# A minibinder against a gastropod HotDog ACOT-type domain

This site on a HotDog ACOT-type domain-containing protein from Gastropoda posed a mixed chemical problem. A strand offered backbone hydrogen bonds, nonpolar side chains lay along and beside it, and charged groups surrounded both. All structures and binding effects described here were computed, not measured.

Target sequence: MTDSYQEVIIPLGQDQEVRQKYLTSMQGFRFGRILEDMDTFAGLICYTHNQDPSKGQNMKSPLSTVTALVDRIDMHGVALSPFKDVRMCGHVTWVGRSSMEVTMIVEQDMDGTREQVLTARFVMVARNPETKK

Starting binder: SRLERLARRIMRKVEEKVEEVMEEDPERFNKPGGMALLIPFDELEDEEEVREVERYLERMARRFARRKGIKFKLLEVVERPGGEVRFIFMFGR

Co-folded model of the target and the binder:
């Protein structure tokens, strides 16, 4: 199986403009934004996994044809901080006939210690080709 | 132009983070999968502006990567309802 590992950084720690998009008007952390980013990232992992090097990069992104379902999220007792960078690491863990599983870890560097904040499992299901007509 | 200035602002965030990572771990971009940066941005009015900024960013990212001795692999643009986009810059070897 092709290596599908990807890592994405969201620079919350140094960039106030980026950070503000993850804060509520009351300065609370918008965890839902992280979930949206994880959903996007899971789709990107599936897309890069499905790439056929011999065909090039002319195919449409599969993100528009795949529905992400969150199978589980395991919180590790470490709270996300909006003042530290978010790192999302993920890879394809299983491939079925019309679905793929992506496992993802969300981490933050807490003053020199890299802490796993959560682990997530997404099931990416292809939309029914007959209903996309 | 306005769109070029916006692109430079986005690219500066990318450059600063890449440089910081390289200072902390010079081999980071030689690891499998490389590293990507996700930059959300909401000051673009329509899809035409998004494509224009994307063109600027691709050129800027490629030039930056050459200067740093890393490979610019891909810029992916993911649009959200309400006019926000996510620019995902992928770098590696």
């Amino acid at each position: 199986m092709t290596d599908s590992y990807q890592e994405v950084i969201i620079p919350l720690g140094q960039d106030q403009e980026v950070r503000q998009k993850y804060l509520t008007s009351m300065q609370g952390f918008r965890f839902g934004r992280i979930l949206e980013d994880m959903d996007t990232f899971a789709g990107l992992i599936c897309y890069t996994h499905n790439q056929d090097p011999s065909k090039g990069q002319n195919m449409k992104s599969p993100l528009s044809t795949v529905t992400a379902l969150v199978d589980r999220i395991d919180m590790h007792g470490v709270a996300l901080s909006p003042f530290k960078d978010v790192r999302m690491c993920g890879h394809v863990t299983w491939v079925g006939r019309s679905s793929m599983e992506v496992t993802m870890i969300v981490e933050q560097d807490m003053d020199g210690t890299r802490e796993q904040v959560l682990t997530a499992r997404f099931v990416m299901v292809a939309r029914n080709p007959e209903t996309k007509k | 132009s306005r769109l070029e200035r916006l692109a430079r602002r986005i690219m500066r965030k990318v450059e600063e983070k890449v440089e910081e990572v390289m200072e902390e771990d010079p081999e980071r971009f030689n690891k499998p999968g490389g590293m990507a940066l996700l930059i959300p941005f909401d000051e673009l009015e329509d899809e035409e502006e998004v494509r224009e900024v994307e063109r600027y960013l691709e050129r800027m990212a490629r030039r930056f990567a050459r200067r740093k001795g890393i490979k610019f692999k891909l810029l992916e643009v993911v649009e959200r309802p309400g006019g926000e986009v996510r620019f995902i810059f992928m770098f590696g070897r």

The binder's first strand paired with target E7 and I9, its first helix faced target D15, E17 and D85, and its other strands covered the target helix carrying R33 to L44. This binder served as the initial working design.

## R28->F

Binder substitution R28->F left predicted affinity about the same and was not kept. The loop arginine had formed a salt bridge with target E7, whereas phenylalanine lay against target D74. The binder had adopted a different pose, so the tie said little about the original bridge.

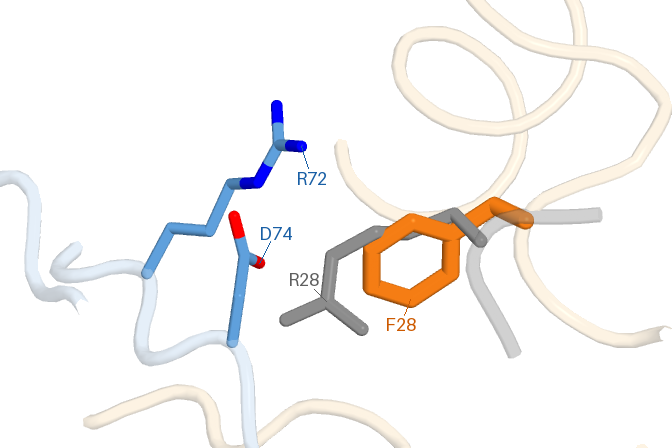
R28->F near target R72 and D74, with the old binder laid onto the new pose, the old side chain gray, the new orange and target residues blue. In every panel, a dashed line is a polar contact in that particular model; the text counts only contacts that most of the models share.

## L6->I

The calculation was indifferent to L6->I, and leucine stayed. Neither isomer made steady contact with the target from this position in the first helix.

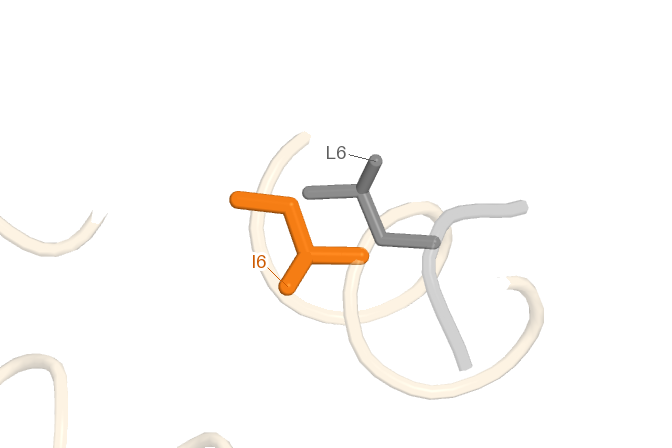
L6->I, with no target residue near enough to draw.

## K17->S

K17->S was predicted to weaken binding and was discarded. Lysine had reached from the first helix to pair with target D85. Serine is short and neutral, and no reliable pose emerged with it.

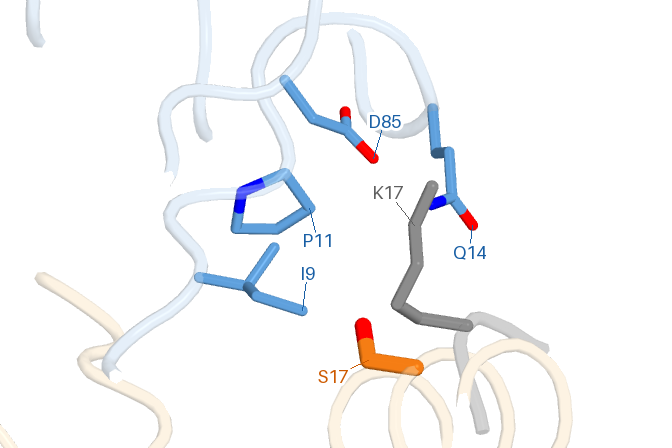
K17->S beside target I9, P11, Q14 and D85.

## R86->Y

R86->Y came out behind in the prediction. On the third strand, arginine had bridged target E36 and D37 and hydrogen-bonded to target T40. Tyrosine left the binder's placement uncertain, plausibly because a neutral ring could not balance those carboxylates.

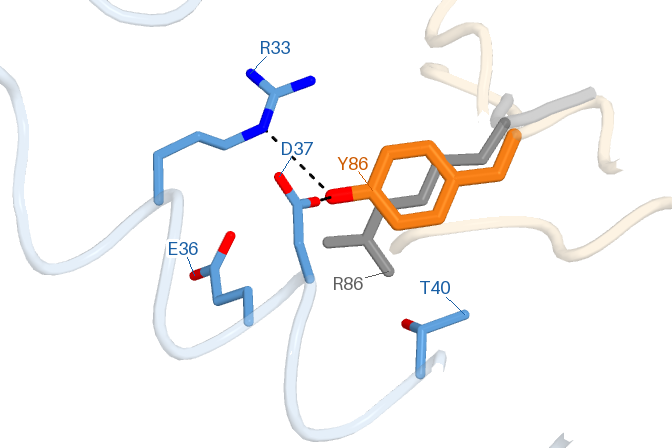
R86->Y with target R33, E36, D37 and T40.

## K17->R

K17->R was expected to reduce affinity. It preserved the charge that had paired with target D85, yet the complex could not be modelled with confidence. With serine also behind, this suggested that lysine's shape mattered along with its charge.

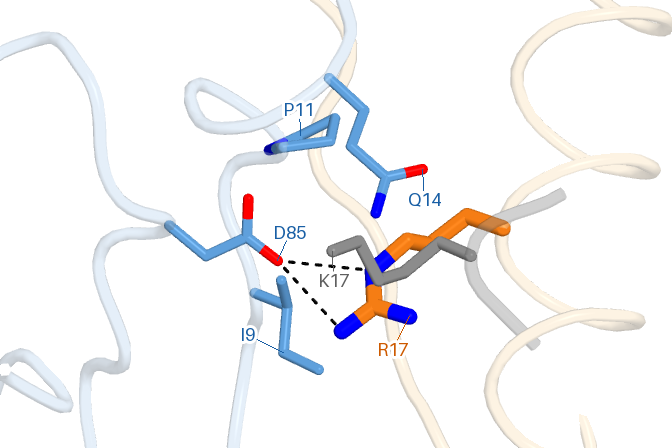
K17->R beside target I9, P11, Q14 and D85.

## L37->D

The calculation disfavored L37->D. Leucine in the first strand had rested against target I9, and aspartate gave no dependable pose. Moving a carboxylate from water onto a nonpolar surface was probably too costly.

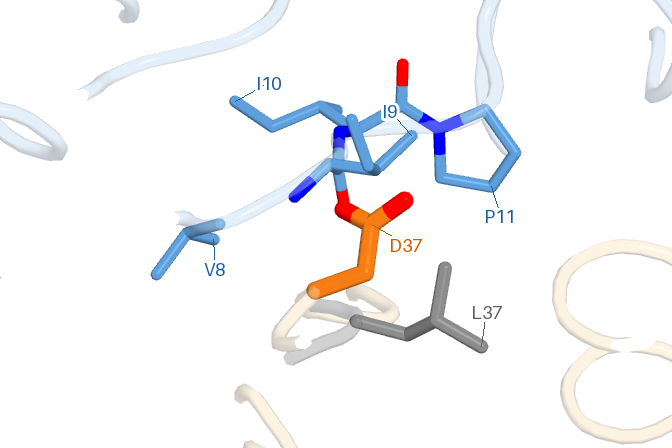
L37->D laid onto the earlier pose, near target V8, I9, I10 and P11.

## K13->E

K13->E was expected to hurt binding. This helix lysine had touched target D15 and V18 and formed salt bridges with target D15 and E17. Glutamate likely turned attraction into repulsion, and the pose became uncertain.

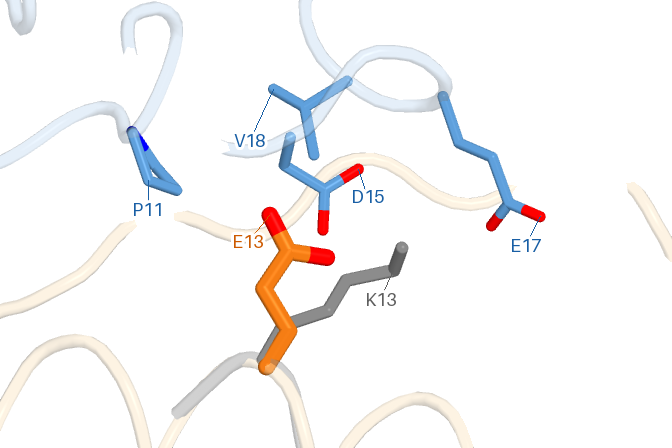
K13->E laid onto the earlier pose, near target P11, D15, E17 and V18.

## R80->W

R80->W came out level in the prediction and was not adopted. On the second strand, arginine had paired with target E36 while sitting near the positive target R33. Tryptophan simply leaned on target E36, so losing an attraction and a repulsion together may have balanced out.

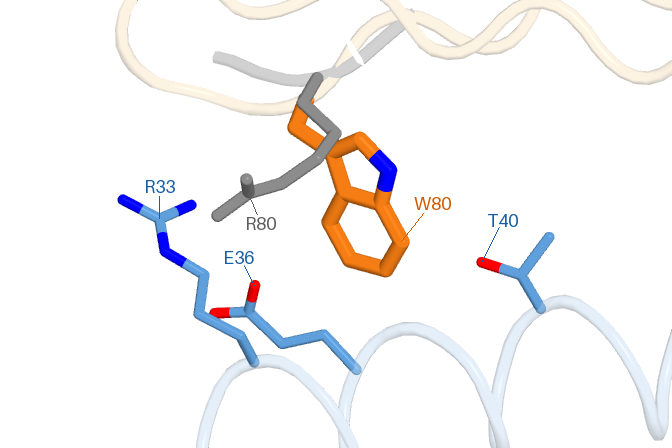
R80->W with target R33, E36 and T40.

## M35->S

M35->S was predicted to weaken binding, so the starting binder remained the working design. Methionine in the first strand had covered target I9, and serine yielded no trustworthy pose. As at binder position 37, a small polar group seemed a poor partner for that isoleucine.

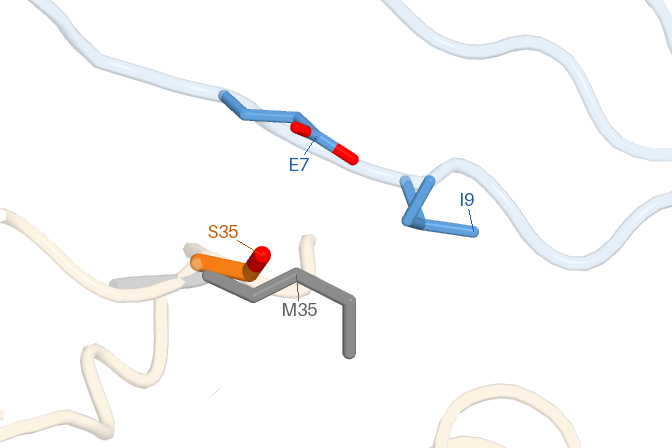
M35->S laid onto the earlier pose, near target E7 and I9.

## G34->R

G34->R was expected to enhance affinity greatly and entered the working design. Glycine in the first strand had only grazed target E7. Arginine made backbone hydrogen bonds with target Y5 and E7, and binder L38 gained contact with target I10. Because the new bonds joined main chains, the benefit may have come from replacing a flexible glycine and extending the strand pairing, more than from charge.

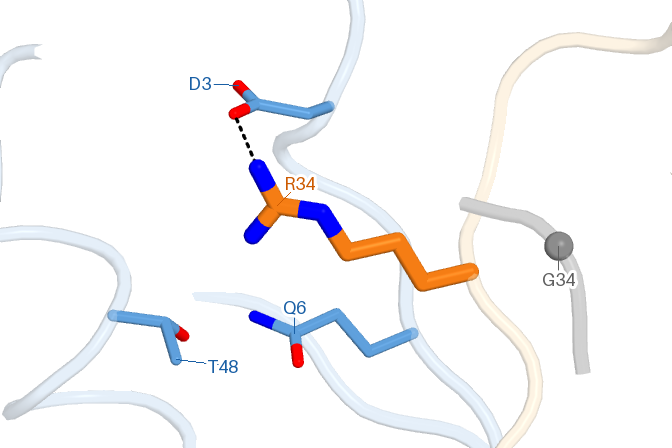
G34->R with target D3, Q6 and T48.

## E84->D

E84->D came out ahead in the prediction and was carried forward. The shorter acid on the third strand kept the salt bridge to target R33 but also sat near the negative target E36. These contacts did not explain the gain.

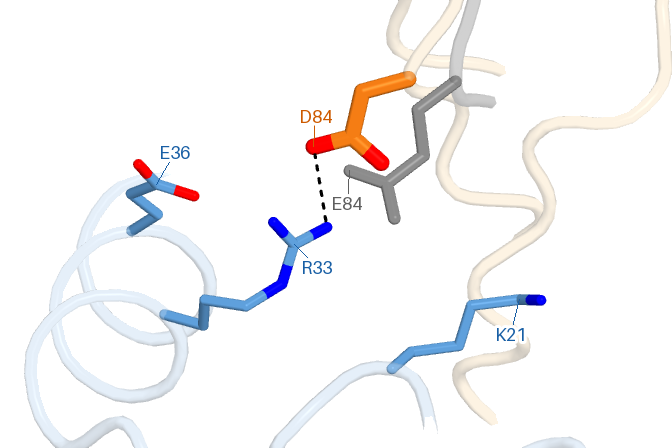
E84->D with target K21, R33 and E36.

## I39->P

I39->P was strongly disfavored by the calculation. Isoleucine had rested on target P11, and with proline the binder could not be placed reliably. Proline lacks an amide hydrogen and constrains the backbone, so it may have distorted the first strand.

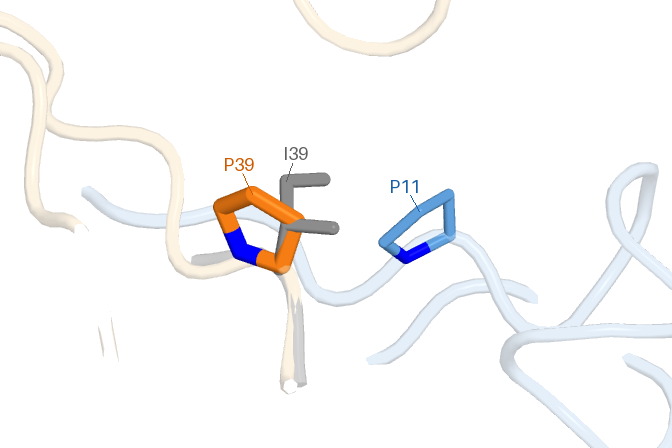
I39->P beside target P11.

## R28->Q

R28->Q was expected to reduce affinity sharply. Glutamine replaced the loop's salt bridge with hydrogen bonds to target E7 and R87. Binder R80 gained a bridge to target D39 and binder I88 met target L44, but binder R34 lost its backbone bonds and binder M35 left target E7. In this pose arginine may have steadied the strand pairing, whereas phenylalanine had been tolerated in a different pose, before G34->R.

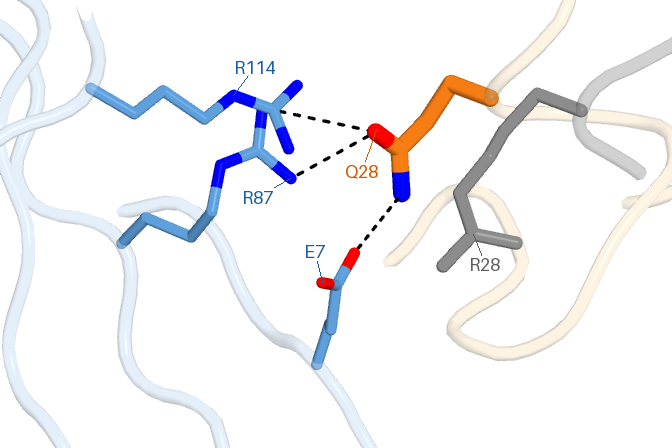
R28->Q with target E7, R87 and R114.

## A36->G

A36->G was predicted to strengthen binding and joined the working design. This first-strand position lost its contact with target V8 but kept its backbone bonds to target E7 and I9. Binder R34, L37 and L74 gained contacts with target Q6, P11 and L44, respectively, while binder M90 left target T48. Removing the methyl group perhaps let the surfaces settle closer.

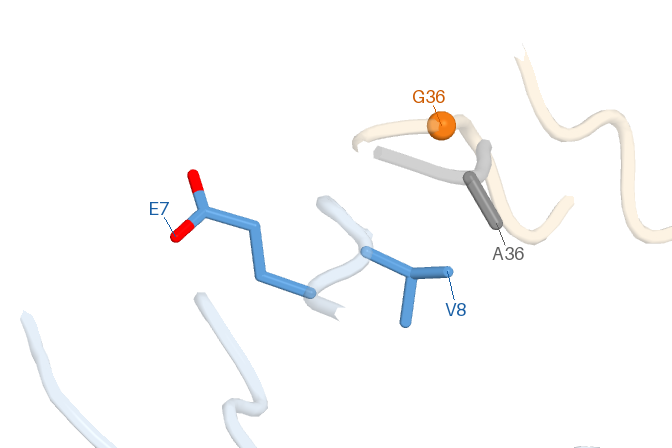
A36->G beside target E7 and V8.

## G36->L

G36->L fell far behind in the prediction, so glycine stayed. Leucine kept the backbone bonds and reached target V8 and L44, but binder R34 lost its hold on target Q6 and E7, and binder M35 also parted from that glutamate. The order of glycine, alanine and leucine suggested that bulk here pried the neighboring residues away.

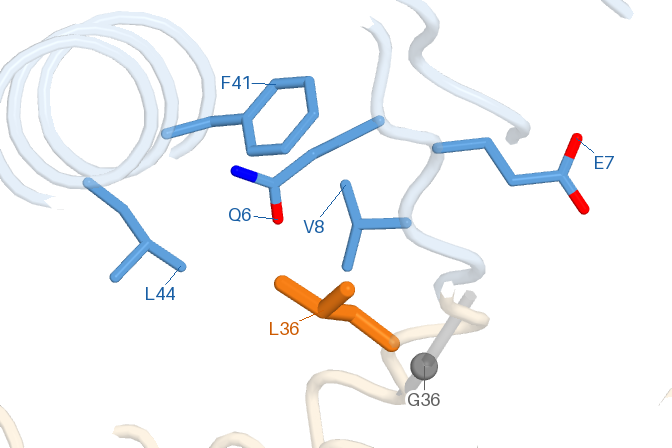
G36->L among target Q6, E7, V8, F41 and L44.

## D84->K

D84->K made little difference to predicted binding, and aspartate was retained. Lysine exchanged the salt bridge with target R33 for a like-charge approach, while the unfavorable pairing with target E36 disappeared. The bridge therefore seemed dispensable.

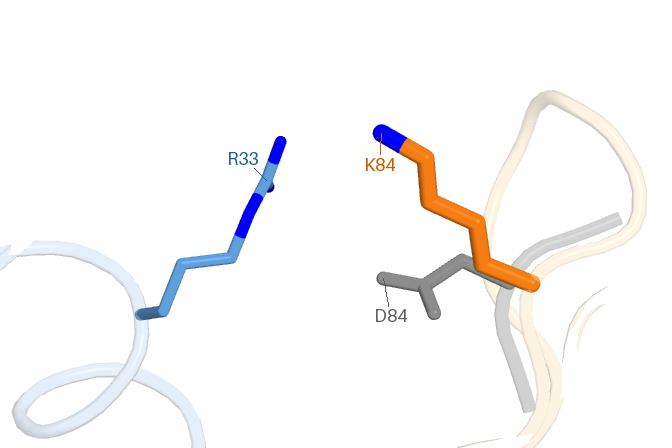
D84->K beside target R33.

## I88->Y

I88->Y was expected neither to help nor to hurt, and was set aside. On the third strand, tyrosine kept isoleucine's contact with target L44, reached target F41, and hydrogen-bonded to target T40 and the backbone of target D37. Binder R34 also bonded to target T48. Changes elsewhere may have offset this: binder M35, R80 and M90 lost contacts with target I9, T40 and F41, respectively, and binder R28 neared target R87.

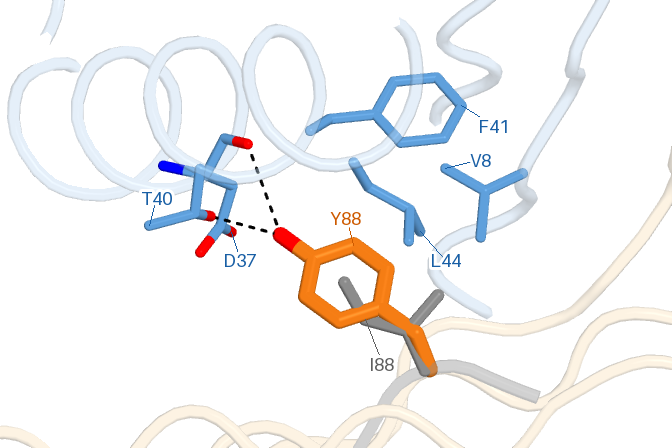
I88->Y among target V8, D37, T40, F41 and L44.

## M90->L

M90->L roughly tied with the working design in the prediction and was not kept. Methionine on the third strand had touched target Q6, V8, F41 and L44. Leucine retained only the last, while binder R34 gained a hydrogen bond to target Q6, which may have compensated.

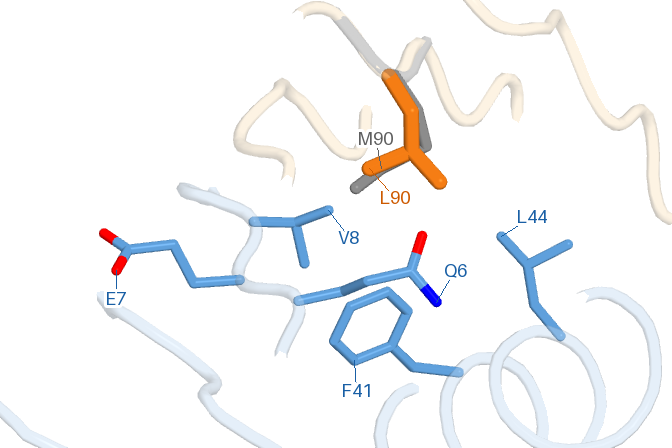
M90->L among target Q6, E7, V8, F41 and L44.

## G34->R/A36->G/E84->D

The best design overall carried G34->R/A36->G/E84->D. It came out far ahead of the starting binder in the prediction, with a confidently modelled interface.

Final binder: SRLERLARRIMRKVEEKVEEVMEEDPERFNKPGRMGLLIPFDELEDEEEVREVERYLERMARRFARRKGIKFKLLEVVERPGGDVRFIFMFGR

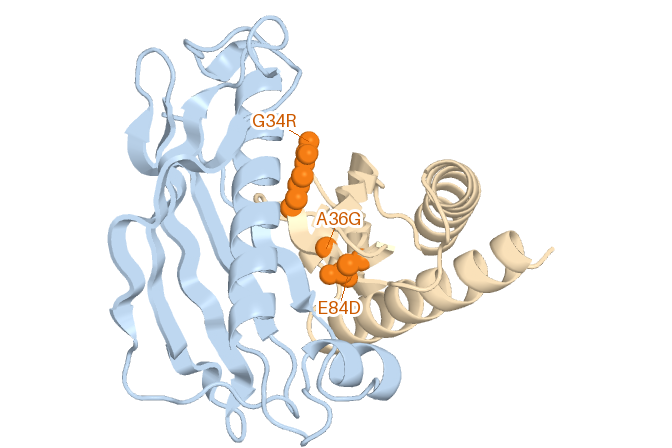
The final complex, with the target pale blue, the binder pale orange and side chains that differ from the start as orange spheres.

## What the target wanted from a binder

The predictions favored a binder strand paired closely with the target backbone at E7 and I9. Along that binder strand, they preferred arginine over glycine at 34 and glycine at 36, with nonpolar M35, L37 and I39 covering target I9 and P11.

Around the strand, they favored keeping binder K13 against target D15 and E17, binder K17 against target D85, binder R28 against target E7, and binder R86 against target D37. At binder position 84, aspartate was preferred to glutamate, although lysine did about as well as aspartate. Binder positions 6, 80, 88 and 90 tolerated the replacements tried without benefit.

The calculations argued against bulk at binder position 36, proline at 39, small polar or acidic groups facing target I9, and an acid at binder position 13. Even arginine did not stand in for binder K17, and added side-chain contacts brought no predicted gain when they came at the expense of the paired strand.